The target is a VOC family protein from Alphaproteobacteria.

Target sequence: MLGVALLKVPVTDIDHAVAFYEEALGLAARFVAAEYGWAQLDGASVAIALYVPGRGGGDRSPGGSVDFHLSHDRLDELLSTVRRAAPDAAIHDNDDGSRSLEFTDPDGNSIKVMQRG

Starting antibody Fv, numbered sequentially along each chain: VH: EVQLVESGGGLVKPGGSLRLSCAASGYTIDEGFTHWVRQAPGKGLEWIGYILAVLDKTHYNEKFKTRFTISVDKAKNSAYLQMNSLRAEDTAVYYCTRSSGRYRALDYWGQGTLVTVSS VL: DIQMTQSPSSLSASVGDRVTITCRASEDISKWLAWYQQKPGKVPKLLIYDASSLHTGVPSRFSGTGSGTDYTLTISSLQPEDVATYFCQQGRSYSRTFGQGTKLEIK

Co-folded model of the target and the binder:
Amino acid sequence: MLGVALLKVPVTDIDHAVAFYEEALGLAARFVAAEYGWAQLDGASVAIALYVPGRGGGDRSPGGSVDFHLSHDRLDELLSTVRRAAPDAAIHDNDDGSRSLEFTDPDGNSIKVMQRG
Amino acid sequence: EVQLVESGGGLVKPGGSLRLSCAASGYTIDEGFTHWVRQAPGKGLEWIGYILAVLDKTHYNEKFKTRFTISVDKAKNSAYLQMNSLRAEDTAVYYCTRSSGRYRALDYWGQGTLVTVSS
Amino acid sequence: DIQMTQSPSSLSASVGDRVTITCRASEDISKWLAWYQQKPGKVPKLLIYDASSLHTGVPSRFSGTGSGTDYTLTISSLQPEDVATYFCQQGRSYSRTFGQGTKLEIK
């Protein structure tokens, strides 16, 4: 059976990005190889990696679309935490009745967290 | 639980070759650095090198760079140390060990495997 | 390579004594310093990482301090089970290096 092994986010500075995702989303680093432009984050259902483009982990430029969404049970609780690192974070009530928390990381990557049912 | 188990040690004549294995369990070998460290009888610890499996990056102590090679087999969740042109001074217990980038320390160690290089 | 020099090479102390072991790096290692304990016939075990953080399960009588090039491991009250060789290790550079070890015995 196929599974998702890893989701990747391009960043410009590994240490800065690790700190941001820990503060905003509680995703602590599982390991950090900043000298190789790589880190992996723990705390989500699938491992999320951070990489600096062109150093073996991938080649996409930061600040583009992130092609996956996260989910969380309680967006209102998460919002206050996210805003400590991303003050412009906001919850959106979408036309189909769903809710999402949206913000950007330091490199302009757009992050969306959907409310779980 | 995280475990590392070395195997492949034994007696080898000078000039010979030997490949050591390090089987990891309790984590995926892509989740950090795998190091090899040796200890000659009655002596201290000597770092050989590491592999960062997820990016296939290696770094070696210059002393060993021309004779020793570290590799991984991700399907077997294992790392290897290929040792060539062995000499009597390579007699040691060989450990595989892991570091996470969180604190660059070697947090899990295998039991070691003895390599004896003798005529 | 960054050279790591431990002092002393060996020492004897009595149960209850405060023991200090030092480790000096040939250049600034920015607190990327670990300490290991190796009891006779056993494999090395991580005690302290990041110069001062205790690894899980390590007794609180062990502590680490230091910055720059100079680091110290302290055992506040020596116990019989602390008989071991202690190693420091720098993680600042790609090439990791260990100190030569300090052998600790009970008088």
């Amino acid at each position: 059976m196929l599974g998702v092994a890893l989701l990747k986010v391009p960043v410009t500075d590994i240490d800065h990005a690790v700190a941001f995702y820990e503060e905003a989303l509680g995703l602590a680093a599982r390991f950090v190889a900043a000298e190789y432009g790589w880190a992996q984050l723990d705390g989500a259902s699938v491992a999320i990696a951070l990489y600096v483009p062109g150093r073996g982990g991938g080649d996409r430029s930061p600040g583009g679309s992130v092609d996956f969404h996260l989910s969380h049970d309680r967006l209102d609780e998460l919002l206050s935490t996210v805003r400590r690192a991303a003050p412009d974070a906001a919850i959106h009530d979408n036309d189909d009745g769903s809710r999402s928390l949206e913000f950007t990381d330091p490199d302009g990557n757009s992050i969306k967290v959907m409310q779980r049912g | 639980e995280v475990q590392l188990v070395e195997s492949g040690g034994g007696l080898v004549k000078p000039g010979g070759s030997l490949r050591l294995s390090c089987a990891a369990s309790g984590y995926t070998i892509d989740e950090g650095f795998t190091h090899w460290v040796r200890q000659a009888p009655g002596k201290g610890l000597e770092w050989i090198g590491y592999i960062l499996a997820v990016l296939d990056k290696t770094h070696y102590n210059e002393k060993f760079k021309t004779r020793f090679t570290i590799s991984v087999d991700k399907a077997k969740n294992s790392a290897y140390l290929q040792m060539n042109s062995l000499r009597a001074e390579d007699t040691a217990v060989y450990y595989c060990t892991r570091s996470s980038g969180r604190y660059r320390a070697l947090d899990y160690w295998g039991q070691g495997t003895l390599v004896t290089v003798s005529s | 390579d960054i050279q790591m020099t431990q002092s002393p090479s060996s020492l004897s102390a009595s149960v209850g004594d405060r023991v200090t072991i030092t480790c000096r790096a040939s250049e600034d290692i920015s607190k990327w310093l670990a300490w290991y304990q190796q009891k006779p016939g056993k494999v090395p075990k991580l005690l302290i990482y990041d110069a001062s953080s205790l690894h899980t399960g390590v007794p609180s009588r062990f502590s680490g301090t230091g910055s720059g090039t100079d680091y110290t491991l302290t055992i506040s009250s020596l116990q019989p089970e602390d008989v071991a060789t202690y190693f420091c290790q720098q993680g600042r550079s790609y090439s990791r290096t260990f100190g030569q070890g300090t052998k600790l015995e009970i008088k």

All structures and binding effects described here are inferred by computation, and none has been measured.

## Variant 1: VH L52Y

The first substitution is L to Y at position 52 of VH, in CDR-H2, where the leucine rests against target F31 and Y36. The variant ranks worse than the starting design and is dropped. Its placement on the target is uncertain, but a tyrosine may be too bulky to fit beside these aromatic rings.

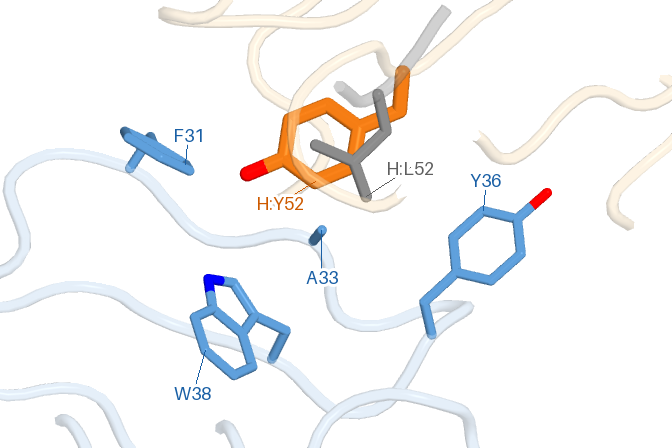
VH L52Y is shown with target F31, A33, Y36 and W38, with the old side chain in gray, the new one in orange and target residues in blue. Here and below, any dashes link polar atoms that lie close in one sampled model; the text goes by what most predictions agree on, which may be fewer bonds.

## Variant 2: VH Y50N

VH Y50, also in CDR-H2, lies against target Y36 and hydrogen-bonds to it. With Y to N at position 50, computed binding goes down sharply. No reliable complex emerges. Asparagine can form hydrogen bonds, but probably lacks the reach and ring surface needed here.

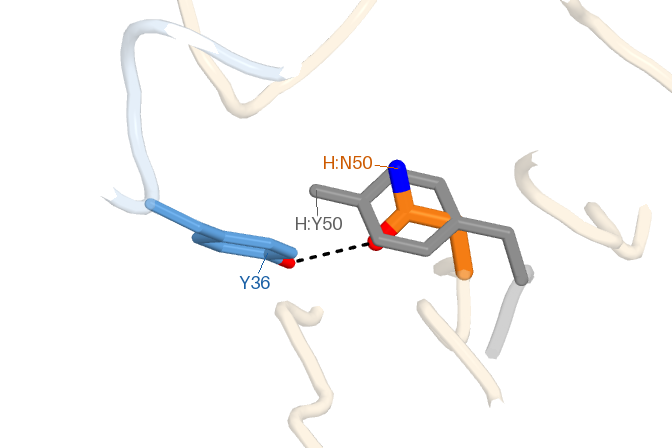
VH Y50N is shown with target Y36.

## Variant 3: VH L52V

L to V at position 52 shortens the VH side chain that meets target F31 and Y36. Predicted affinity is essentially unchanged, and the leucine stays. Valine preserves both contacts, while VH L55 gains contact with target Y36 and VL R96 forms a salt bridge with target E35. The site seems to accept a smaller aliphatic residue more readily than a large aromatic one.

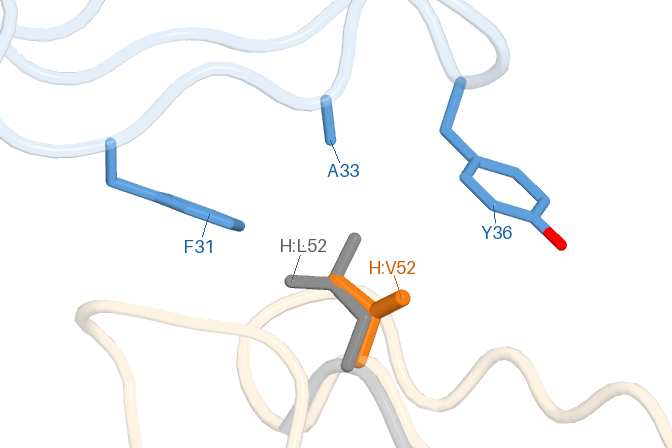
VH L52V is shown with target F31, A33 and Y36.

## Variant 4: VH K57F

The substitution K to F at position 57 replaces a CDR-H2 lysine that leans on target Y36. Predicted binding is much weaker. The variant cannot be placed with confidence, so one can only suggest that a rigid ring is a poor replacement for a flexible, charged chain.

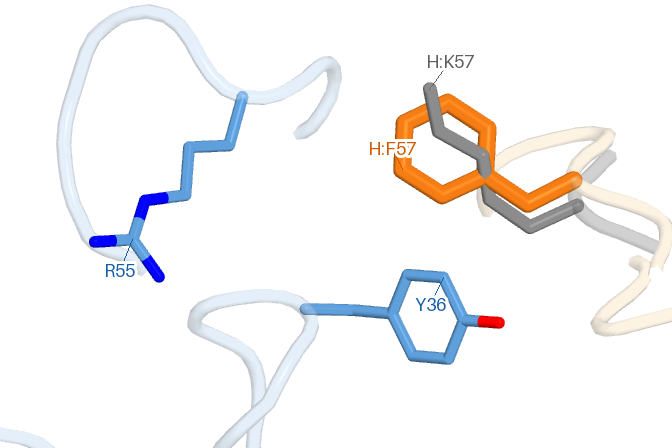
VH K57F is shown with target Y36 and R55.

## Variant 5: VH G101Y

In CDR-H3, VH G101 only grazes target F31 and V32. G to Y at position 101 is expected to hurt considerably. No dependable pose is found. The loop may pass too close to the target strand to admit a ring, or may need glycine's backbone freedom.

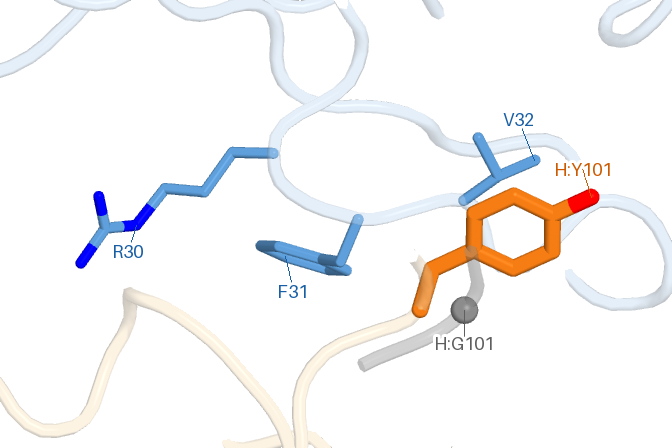
VH G101Y is shown with target R30, F31 and V32.

## Variant 6: VH L55R

VH L55 in CDR-H2 sits against target W38. After L to R at position 55, the design ranks far worse. Its binding geometry is unresolved, though a plausible cost is the introduction of charge into a hydrophobic contact.

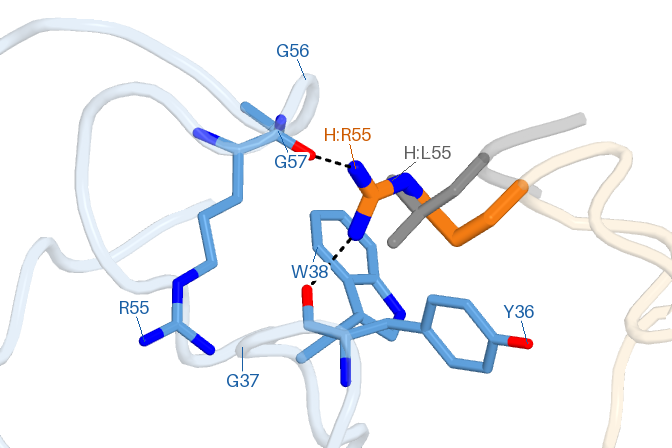
VH L55R is shown with target Y36, G37, W38, R55, G56 and G57.

## Variant 7: VH D30Q

D to Q at position 30 alters a CDR-H1 residue in marginal contact with target F31 and Q40. Computed binding holds about level, and the substitution is not kept. Glutamine remains just as peripheral, which suggests that the charge here matters little.

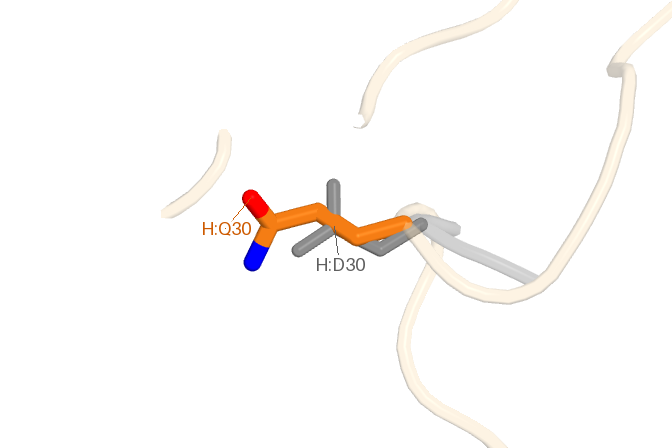
VH D30Q is shown, with no target residue near enough to draw.

## Variant 8: VH V54T

VH V54 in CDR-H2 contacts target W38, and V to T at position 54 swaps a methyl group for a hydroxyl. The variant ranks about the same, so the starting design remains the running best. Threonine rests on target F31 instead, and the additional VH L55 and VL R96 contacts of variant 3 reappear. Its similar shape probably explains the tolerance.

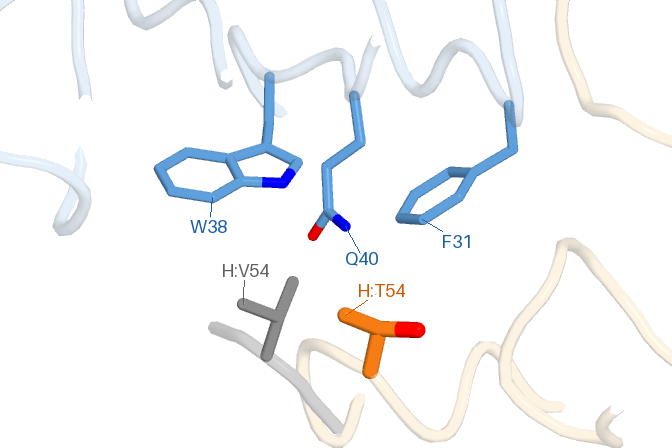
VH V54T is shown with target F31, W38 and Q40.

## Variant 9: VH G32S

G to S at position 32 adds a small side chain in CDR-H1, where the glycine brushes target F31. Predicted affinity is lower, and the glycine is retained. The modelled complex is uncertain, but even serine may crowd this spot or alter the loop's shape.

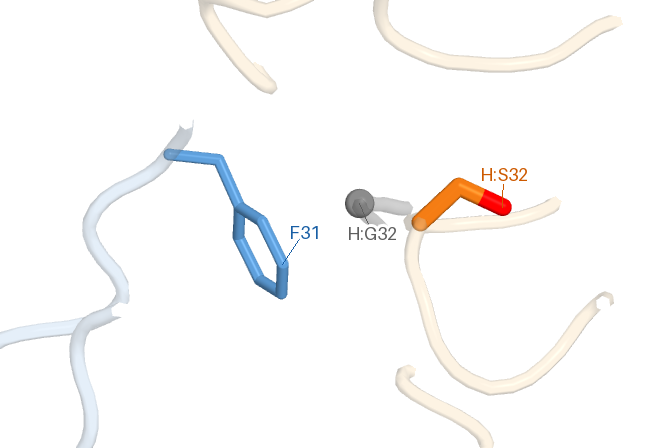
VH G32S is shown with target F31.

## Variant 10: VH F33Y

VH F33 in CDR-H1 lies against target A33 and Y36. With F to Y at position 33, computed binding goes up substantially, and this variant becomes the running best. The ring keeps its contacts and the tyrosine hydrogen-bonds to target E35. That glutamate also gains packing from VH R104 and a salt bridge with VL R96. Since this bridge also appears in neutral variants, the new hydroxyl's bond is the likelier source of the gain.

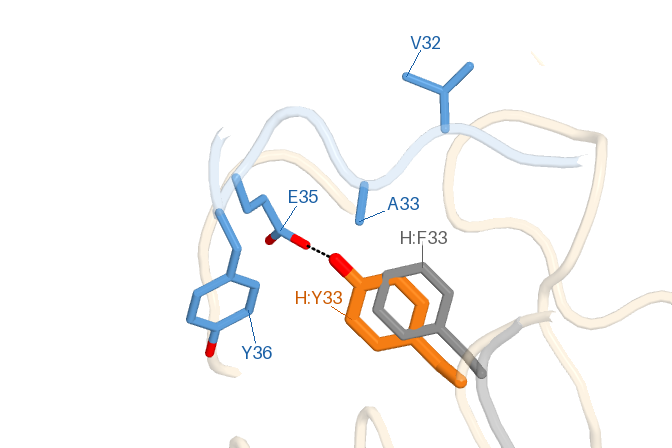
VH F33Y is shown with target V32, A33, E35 and Y36.

## Variant 11: VH G101Y

G to Y at position 101 is now made alongside VH Y33, with the glycine lightly touching target R30 and F31. Predicted binding is far weaker than for the running best. Again the pose is unreliable, consistent with a limit on space or backbone shape that persists in this background.

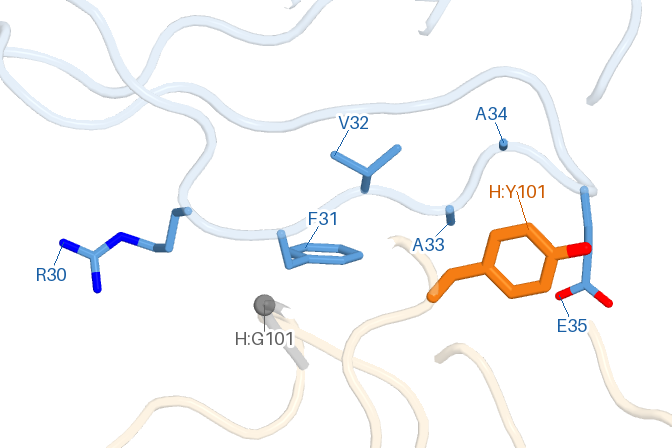
VH G101Y, overlaid on the earlier design's pose, is shown with target R30, F31, V32, A33, A34 and E35.

## Variant 12: VH R104N

VH R104 in CDR-H3 lies along target E35 and forms a salt bridge with it. R to N at position 104 is expected to make little difference and is not adopted. Asparagine leaves E35 and only skims target V32, so this bridge appears dispensable.

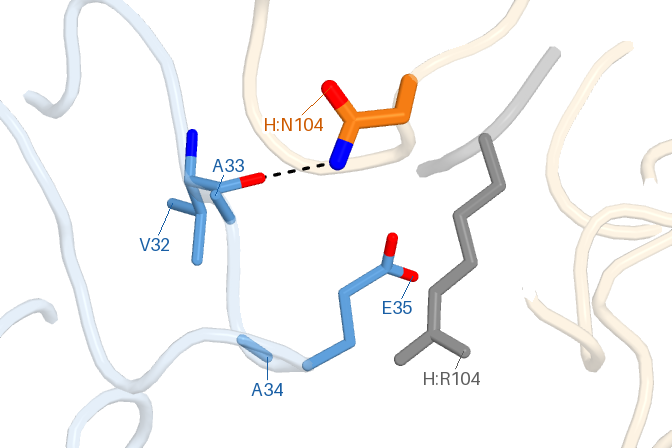
VH R104N is shown with target V32, A33, A34 and E35.

## Variant 13: VH E31F

The substitution E to F at position 31 removes a CDR-H1 glutamate that contacts target R30 and pairs with its charge. Predicted affinity is higher, and the variant becomes the running best. The new ring lies against target R30 and F31, where broader nonpolar contact probably outweighs the lost salt bridge.

Neighbouring contacts shift as well. VH V54 and L55 take over from VH L52 against target F31, VH Y33 moves its packing from target A33 to E35, and VH Y50 no longer rests on target Y36.

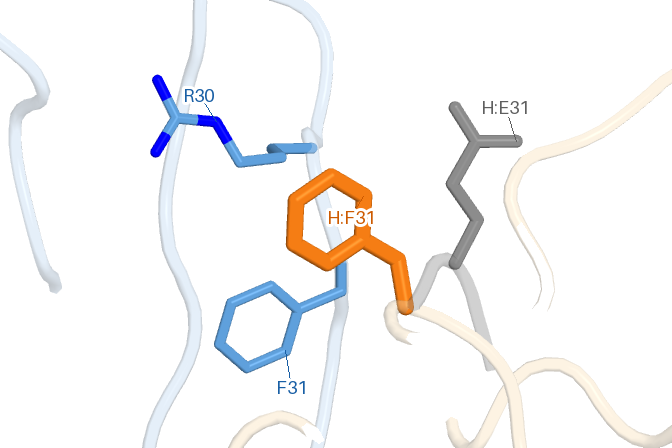
VH E31F is shown with target R30 and F31, with the preceding binder overlaid on the variant's pose.

## Variant 14: VH R104V

R to V at position 104 puts a short hydrophobic residue in place of the VH arginine paired with target E35. Computed binding goes down, and the arginine stays. Valine finds no stable partner. VH Y33 loses its packing against target E35, VL Y94 its hydrogen bond to that residue's backbone, and VH L55 its contact with target F31. New contacts from VH F31 and L52 evidently do not compensate. Because asparagine is tolerated, albeit in an earlier background, polarity or loop shape may matter more here than the salt bridge.

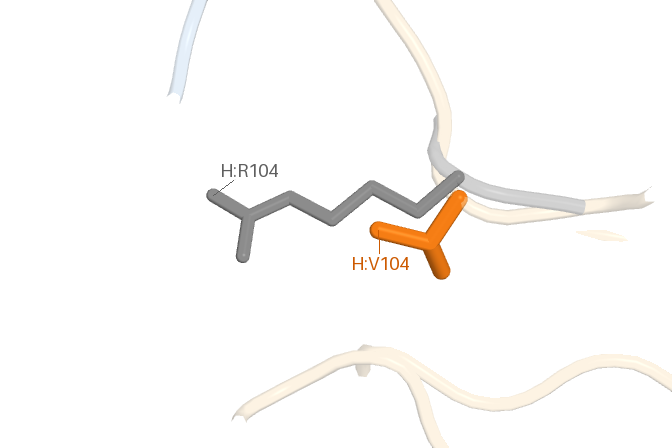
VH R104V is shown with the preceding binder overlaid on the variant's pose and no target residue near enough to draw.

## Variant 15: VL R96Y

In CDR-L3, VL R96 forms a salt bridge with target E35. R to Y at position 96 is expected to help, and it is carried forward. The tyrosine has no persistent contact with the target, so the benefit is probably indirect. VH Y33 now hydrogen-bonds to the backbone of target V32 and rests on A33 in place of Y36. VH Y50 gains a hydrogen bond to target E35, while VH R104 leaves it.

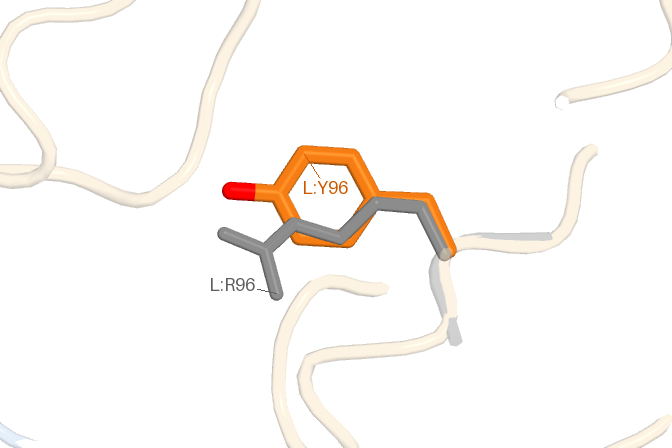
VL R96Y is shown with the preceding binder overlaid on the variant's pose and no target residue near enough to draw.

## The overall best design

The best design combines VH F33Y, VH E31F and VL R96Y. It ranks far better than the starting design, and its interface is predicted with confidence.

Final sequence: VH: EVQLVESGGGLVKPGGSLRLSCAASGYTIDFGYTHWVRQAPGKGLEWIGYILAVLDKTHYNEKFKTRFTISVDKAKNSAYLQMNSLRAEDTAVYYCTRSSGRYRALDYWGQGTLVTVSS VL: DIQMTQSPSSLSASVGDRVTITCRASEDISKWLAWYQQKPGKVPKLLIYDASSLHTGVPSRFSGTGSGTDYTLTISSLQPEDVATYFCQQGRSYSYTFGQGTKLEIK

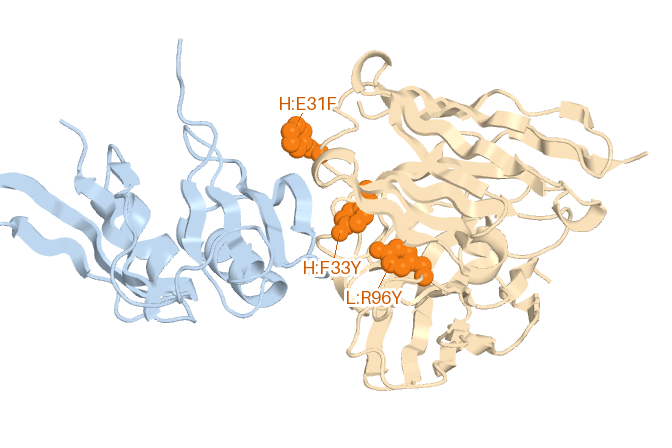
The final complex is shown with the target in pale blue, the binder in pale orange and the side chains that differ from the start as orange spheres.

## What the target wants from a binder

The predictions favor nonpolar cover for target F31, Y36 and W38. An aromatic residue at VH 31 meets target R30 and F31, supported by L or V at VH 52, V or T at VH 54, leucine at VH 55 and lysine at VH 57.

At the target loop bearing E35 and Y36, they favor tyrosines at VH 33 and 50 for hydrogen bonding. VL Y94 adds packing, and tyrosine is preferred to arginine at VL 96. In the final model, VH S100 bonds backbone to backbone with target V32. VH R102 and R104 form salt bridges with the target's helical E22 and D15, respectively, and VL W32 rests on D15, although no variant tests these contacts directly.

The predictions argue against replacing the glycines at VH 32 and 101, and against shortening VH Y50. They also disfavor rings at VH 52 or 57, arginine at VH 55 and valine at VH 104. Salt bridges to target R30 and E35 appear replaceable when packing and hydrogen bonds take over.